Biochemist: How does a binder grip a surface that mixes greasy side chains with positive charges? That is the problem at this mostly helical site on the lysozyme inhibitor LprI N-terminal domain-containing protein from Limnohabitans.

The target sequence is: MKTLASVLACLSIAAGAWAQAVDDVPAEIRQQRDALAQERSRINQSHELQATACWQKFAVNDCLAAVRKSKRAQLDPIHQKELAINAQERAWRTRQRDERLQNKASEPGARSEQ

The starting minibinder, 74 residues long, is: ELIEELKKLNREEYKLLDELDDLDRQEEENEDSSSSEENRRDRRENARKRRRIRKKLNKVRRKIKEVERLIALQ

In silico complex, binder last:
Amino acid sequence: MKTLASVLACLSIAAGAWAQAVDDVPAEIRQQRDALAQERSRINQSHELQATACWQKFAVNDCLAAVRKSKRAQLDPIHQKELAINAQERAWRTRQRDERLQNKASEPGARSEQ
Amino acid sequence: ELIEELKKLNREEYKLLDELDDLDRQEEENEDSSSSEENRRDRRENARKRRRIRKKLNKVRRKIKEVERLIALQ
């Protein structure tokens, strides 16, 4: 029993090290980006079906123009949210870069002259 | 049949216009990101794509006008 508990504790330590090694964009940014991509995909698919249905209309050109206008109206807010997420990522990356530079400046010998 | 040809041409025009809308969004995204050699290359590539799409669009629109004229003669 004691030896089995020691083995389990070692596995737990390895899992913790794995979590510490993740160096990437915050999960909230990734999740928001994924959600927007899924919504964009649904909008694209829906409007492709609507455009295909225009084939049945007498005024096909007017039907297709309306589908395009509707698609732009639905994609525009998604696109704006994607740009906002991009700005959030840039701010996060700037903070990461500044932290690395601050750590480098506080190392012994980092302030060598010449 | 001329009516079916017109429907095909209208659908092709729609697809080309939709591609231009996609390029507009991509260009805004590129302008929003930090400048780099990769972004400049992407802007040049997008300009080439836009010109190619506009040439196809002009051709499709000429065909639409011709088919509409032929239908009116029936």

Structural biologist: All structures and binding verdicts here are computed, not measured. The binder lays its first helix along the site, from target W55 at one end, past R68 and K71, to H79 and R90 at the other.

Biochemist: Do the binder mutations K7Y, D18W, R25T and E28N improve complementarity with the target?

Structural biologist: No, predicted binding is far worse. Originally, binder K7 hydrogen-bonds to the backbone of target W55, D18 forms a salt bridge with target K71, and R25 and E28 both meet target H79. The variant cannot be placed reliably, and no single mutation can take the blame.

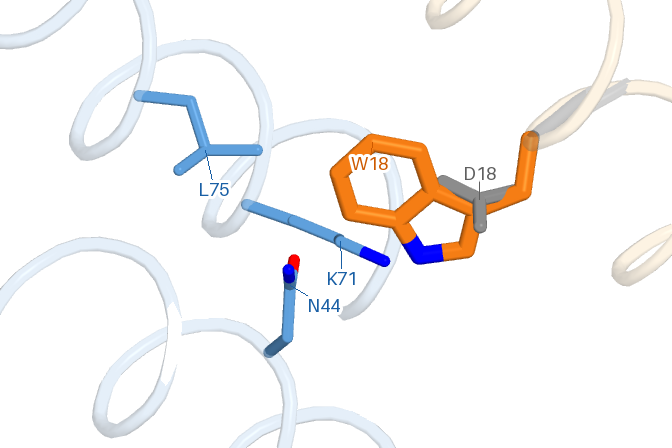
D18W near target N44, K71 and L75, with the variant laid onto the earlier pose, the old side chain gray, the new one orange and target residues blue. Here and below, any dashes link polar atoms that lie close in one sampled model; some don't hold up in repeat predictions, and the text doesn't count them.

Biochemist: With E28S alone, is it a better or worse binder than the start?

Structural biologist: Far worse, by prediction. The glutamate hydrogen-bonds to target H79 and rests against H79 and L83, whereas serine only grazes them. It is probably too short to do the same job.

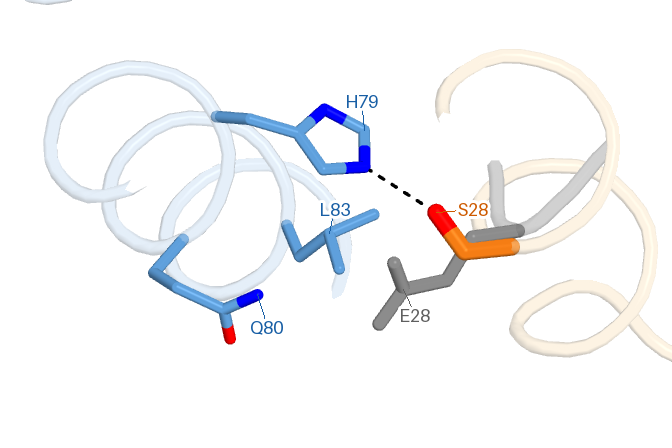
E28S beside target H79, Q80 and L83.

Biochemist: Would you keep the R25W design or drop it?

Structural biologist: Drop it; modelled binding suffers badly. Arginine lies against target L75 and H79. Tryptophan retains both, reaches target R72 and hydrogen-bonds to D76, while binder R11 gains a hydrogen bond to target T52. These richer contacts don't explain the loss.

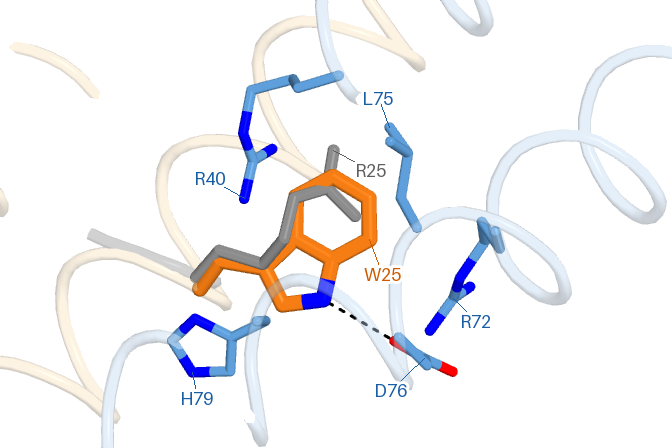
R25W among target R40, R72, L75, D76 and H79.

Biochemist: Explain what K7I, E13S, L17W and D21E do to binding.

Structural biologist: They are predicted to impair it severely, leaving no dependable pose. Isoleucine lacks the amine that binder K7 offers the backbone of target W55. Binder L17 and D21 both meet target R68, so enlarging them might disturb that fit, while E13 only brushes target N61.

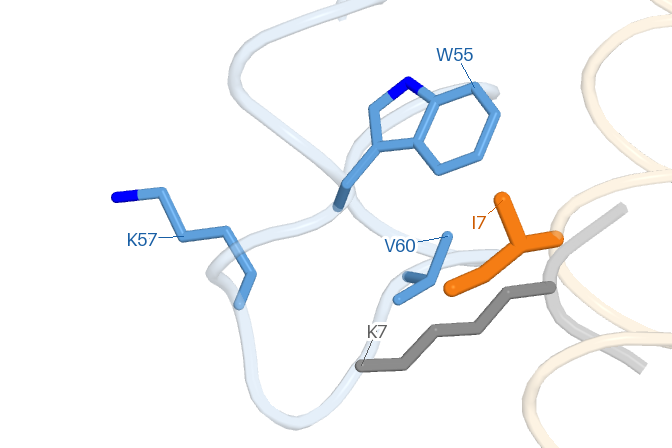
K7I beside target W55, K57 and V60.

Biochemist: How would you characterise the effect of S33M?

Structural biologist: Favourable: computed binding improves, and this becomes the working design. The serine, in the loop after the binder's first helix, hardly reaches target R90, and methionine makes no lasting contact with the target. The contacts leave the gain unexplained.

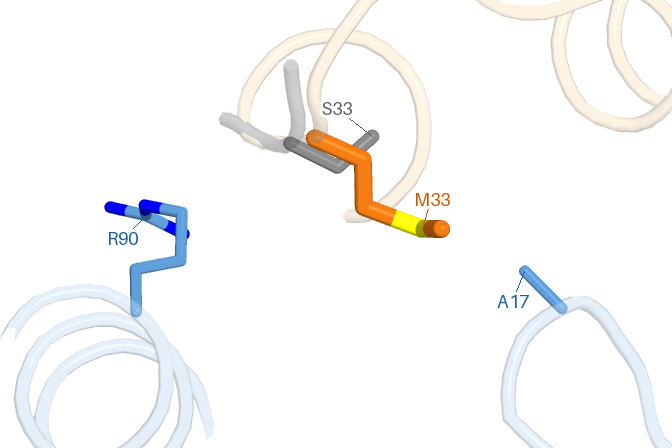
S33M with target A17 and R90.

Biochemist: With M33 in place, does E28A improve the fit?

Structural biologist: No, predicted binding worsens sharply. Alanine gives up the hydrogen bond to target H79 and the packing against L83, and binder D32 loses its backbone hydrogen bond to target R90. As with serine, a short side chain seems unable to replace glutamate.

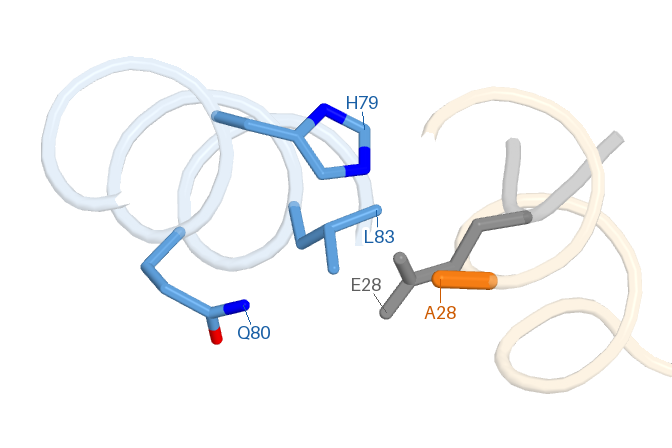
E28A beside target H79, Q80 and L83.

Biochemist: After L17F, E28R, M33R and E38R, does it bind better or worse than the working design?

Structural biologist: Much worse in the prediction, with no trustworthy placement. Binder L17 had touched target R68, and E28 target H79, while M33 and E38 had no stable partners. Adding arginines near an already basic surface may cause repulsion, though the effects can't be separated.

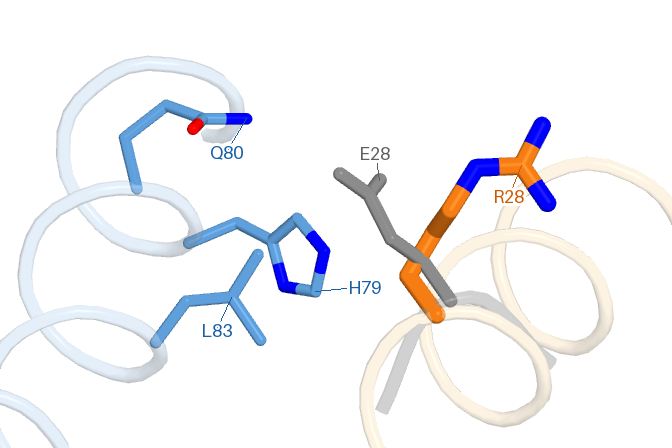
E28R, laid onto the earlier pose, near target H79, Q80 and L83.

Biochemist: Would you keep a design with K15R, D18N, R25Y and V60A?

Structural biologist: Either way; expected binding hardly shifts, so the working design stands. Binder position 15 loses a salt bridge to target E48, and 18 trades its bridge to target K71 for a hydrogen bond. The tyrosine adds hydrogen bonds to target R72 and D76, while binder position 60 stays off the interface. Elsewhere, binder D24 gains a bridge to target R72, but K7, N10 and E28 each shed a contact. Gains and losses may cancel.

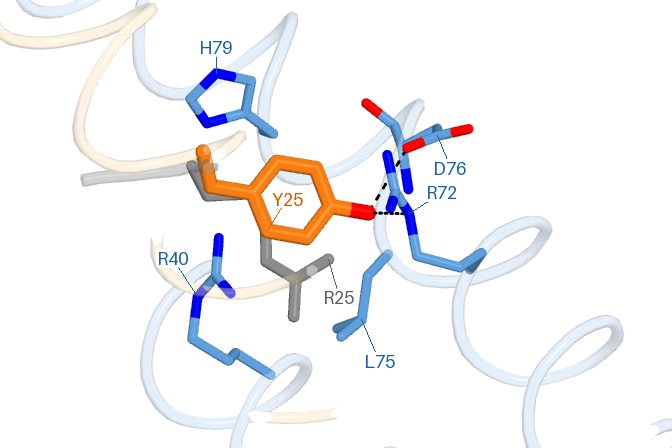
R25Y among target R40, R72, L75, D76 and H79.

Biochemist: What do K8E, R11S, E13G and K15R do to binding?

Structural biologist: They greatly impair it in the model. Binder position 8 leaves target W55, although S11 still touches that ring, and the bridge from position 15 to target E48 disappears. Farther along, binder E28 stops packing against target H79, while E29 gains a hydrogen bond to target N86. Thinner cover on the tryptophan could matter, as could a helix loosened by glycine.

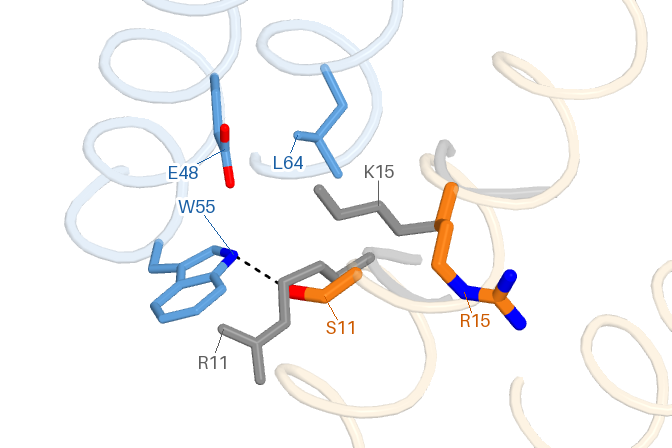
R11S and K15R with target E48, W55 and L64.

Biochemist: Characterise the effect of N10S, R11I, E13L and L17D.

Structural biologist: Unfavourable: predicted binding suffers. Binder positions 10 and 11 still meet target N61 and W55 respectively, and 13 loses only a glancing contact. The new aspartate even adds a salt bridge to target R68, and binder E68 gains a hydrogen bond to target N61, so the contacts offer no clear cause.

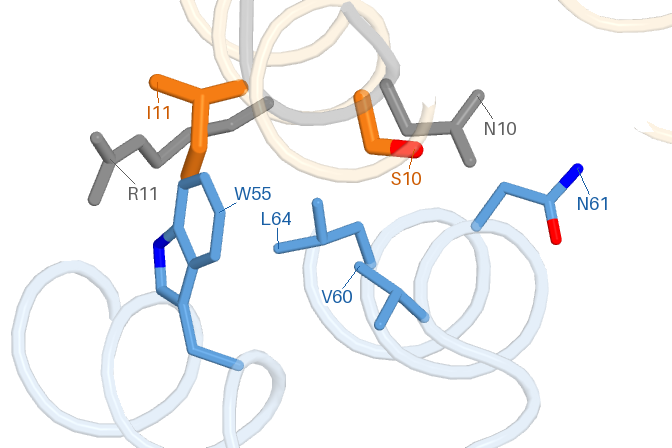
N10S and R11I near target W55, V60, N61 and L64.

Biochemist: Do Y14L, R25L, D32Q and E38D make the interface more complementary?

Structural biologist: No, computed binding falls steeply, and the pose becomes uncertain. Binder Y14 had nestled against target A51, L64, V67 and R68, a patch that leucine may fill poorly. Glutamine cannot keep binder D32's salt bridge to target R90, and the arginine lying on target L75 and H79 is gone too. Any of these might contribute.

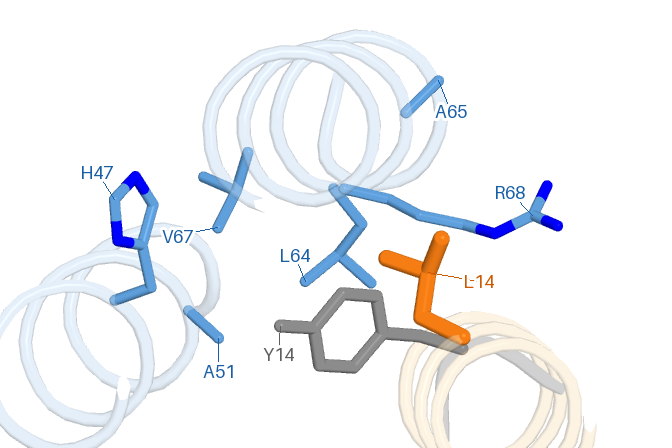
Y14L, laid onto the earlier pose, among target H47, A51, L64, V67 and R68.

Biochemist: Is the binder stronger or weaker after E19K?

Structural biologist: It is expected to bind about the same, so the mutation isn't carried forward. Although position 19 is on the binding helix, neither side chain engages the target steadily, which probably explains why reversing the charge is tolerated.

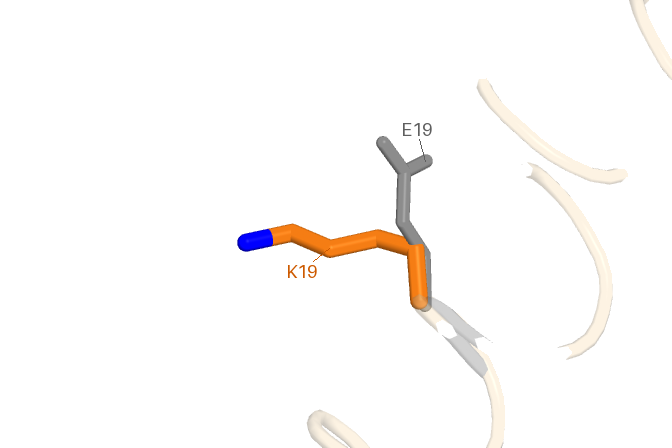
E19K, with no target residue close enough to draw.

Biochemist: Keep or drop K15Q?

Structural biologist: Either way; predicted binding holds about level, and the working design keeps its lysine. Glutamine loses the salt bridge to target E48, but binder R11 takes it over, leaving target W55 and meeting A51 and T52. That rearrangement may compensate.

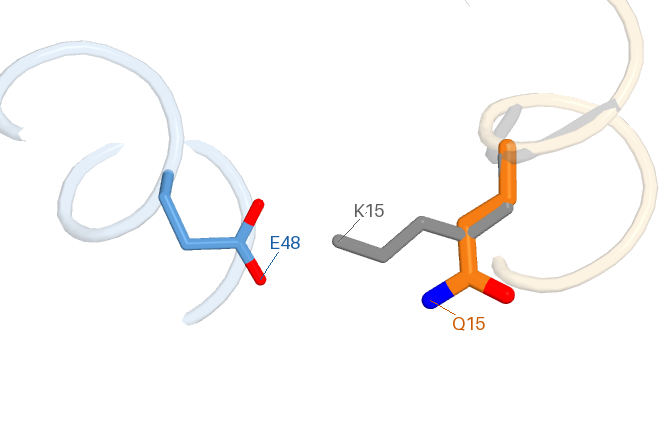
K15Q beside target E48.

Biochemist: Explain what happens with K8E, R11F, D42V and E45R.

Structural biologist: They enhance modelled binding, and all four enter the working design. Where binder R11 leaned on target W55, phenylalanine contacts A51, T52, W55 and L64. Binder E8 still touches the tryptophan, while V42 and R45, on the second helix, have no steady target partner. An aromatic ring filling that largely nonpolar patch is a plausible cause, but no design isolates it.

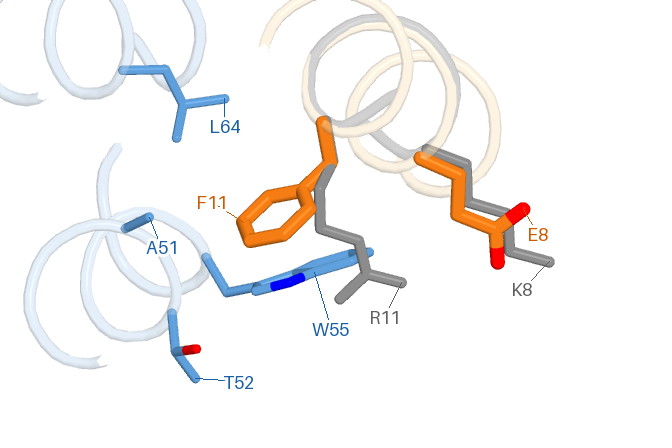
R11F and K8E with target A51, T52, W55 and L64.

Biochemist: On that background, how would you characterise K7L, L17W, D21W and R25Y?

Structural biologist: Very unfavourable: predicted binding drops a long way. Binder L7 still lies against target W55 and V60 but loses the backbone hydrogen bond. W21 exchanges aspartate's salt bridges to target R68 and R72 for packing against K71, R72 and L75. Binder W17 stays on target R68, Y25 adds hydrogen bonds to target D76, and E28 slips off target L83. The added bulk apparently cannot repay the lost polar interactions.

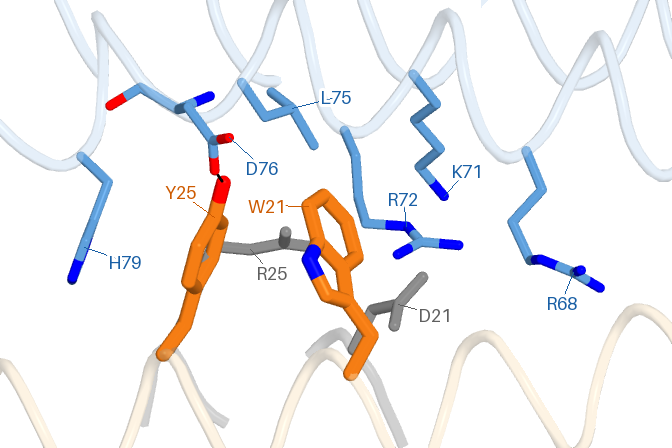
R25Y and D21W among target R68, K71, R72, L75, D76 and H79.

Biochemist: Do K7P, K15E, D21L and D32E improve complementarity?

Structural biologist: No, binding is computed to be far worse, with no convincing pose. Proline removes the lysine that bonds to target W55 and may distort the helix, and leucine cannot pair with the charges of target R68 and R72. Binder position 32, partner to target R90, stays acidic, and K15 had no lasting contact in this working design, so those mutations look less suspect.

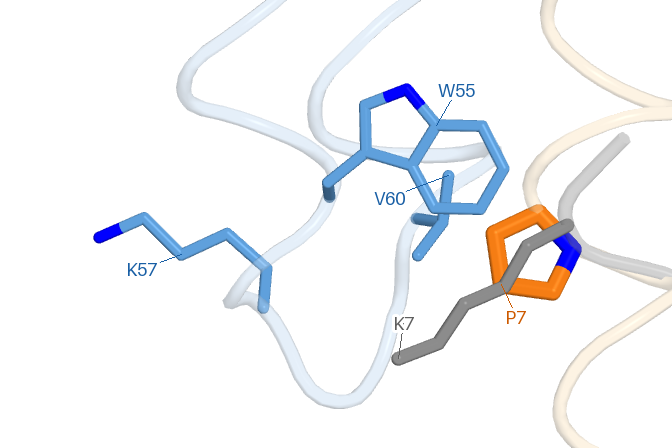
K7P, laid onto the earlier pose, near target W55, K57 and V60.

Biochemist: Which design comes out best overall?

Structural biologist: The one combining S33M with K8E, R11F, D42V and E45R. It is predicted to bind better than the start, and its interface is modelled with confidence.

Its sequence is: ELIEELKELNFEEYKLLDELDDLDRQEEENEDMSSSEENRRVRRRNARKRRRIRKKLNKVRRKIKEVERLIALQ

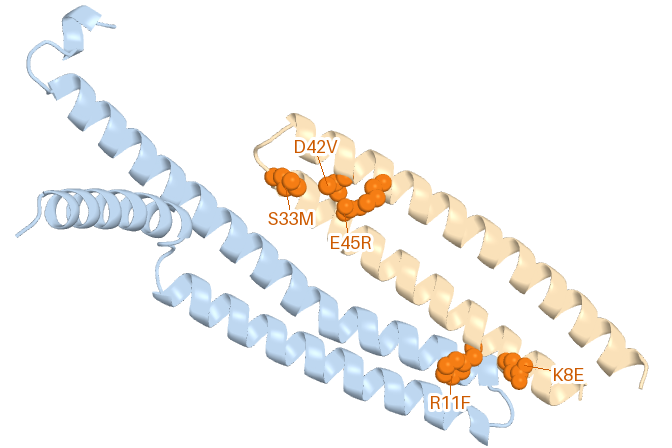
The whole final complex, with the target pale blue, the binder pale orange and the side chains changed by K8E, R11F, S33M, D42V and E45R as orange spheres.

Biochemist: So what does this target want from a binder?

Structural biologist: The predictions favour a helix with aromatic rings toward one end and acids along the rest. Binder F11 and Y14 cover the nonpolar patch around target A51, W55 and L64, with K7 hydrogen-bonding to the tryptophan's backbone. Binder D18 pairs with target K71, D21 with target R68 and R72, and D32 with target R90. Between them, binder L17 rests on target R68, and R25 on target L75 and H79. Most of those preferences are inferred from grouped mutations.

The clearest evidence is for glutamate at binder position 28, long enough to reach target H79 and L83 and able to hydrogen-bond to the histidine. Methionine at 33 also helps, for no visible reason, while 15 and 19 tolerate some change. The predictions argue against shortening position 28, putting tryptophan at 25, and combinations that swap the polar side chains at 7 and 21 for hydrophobic ones, even where they add contacts.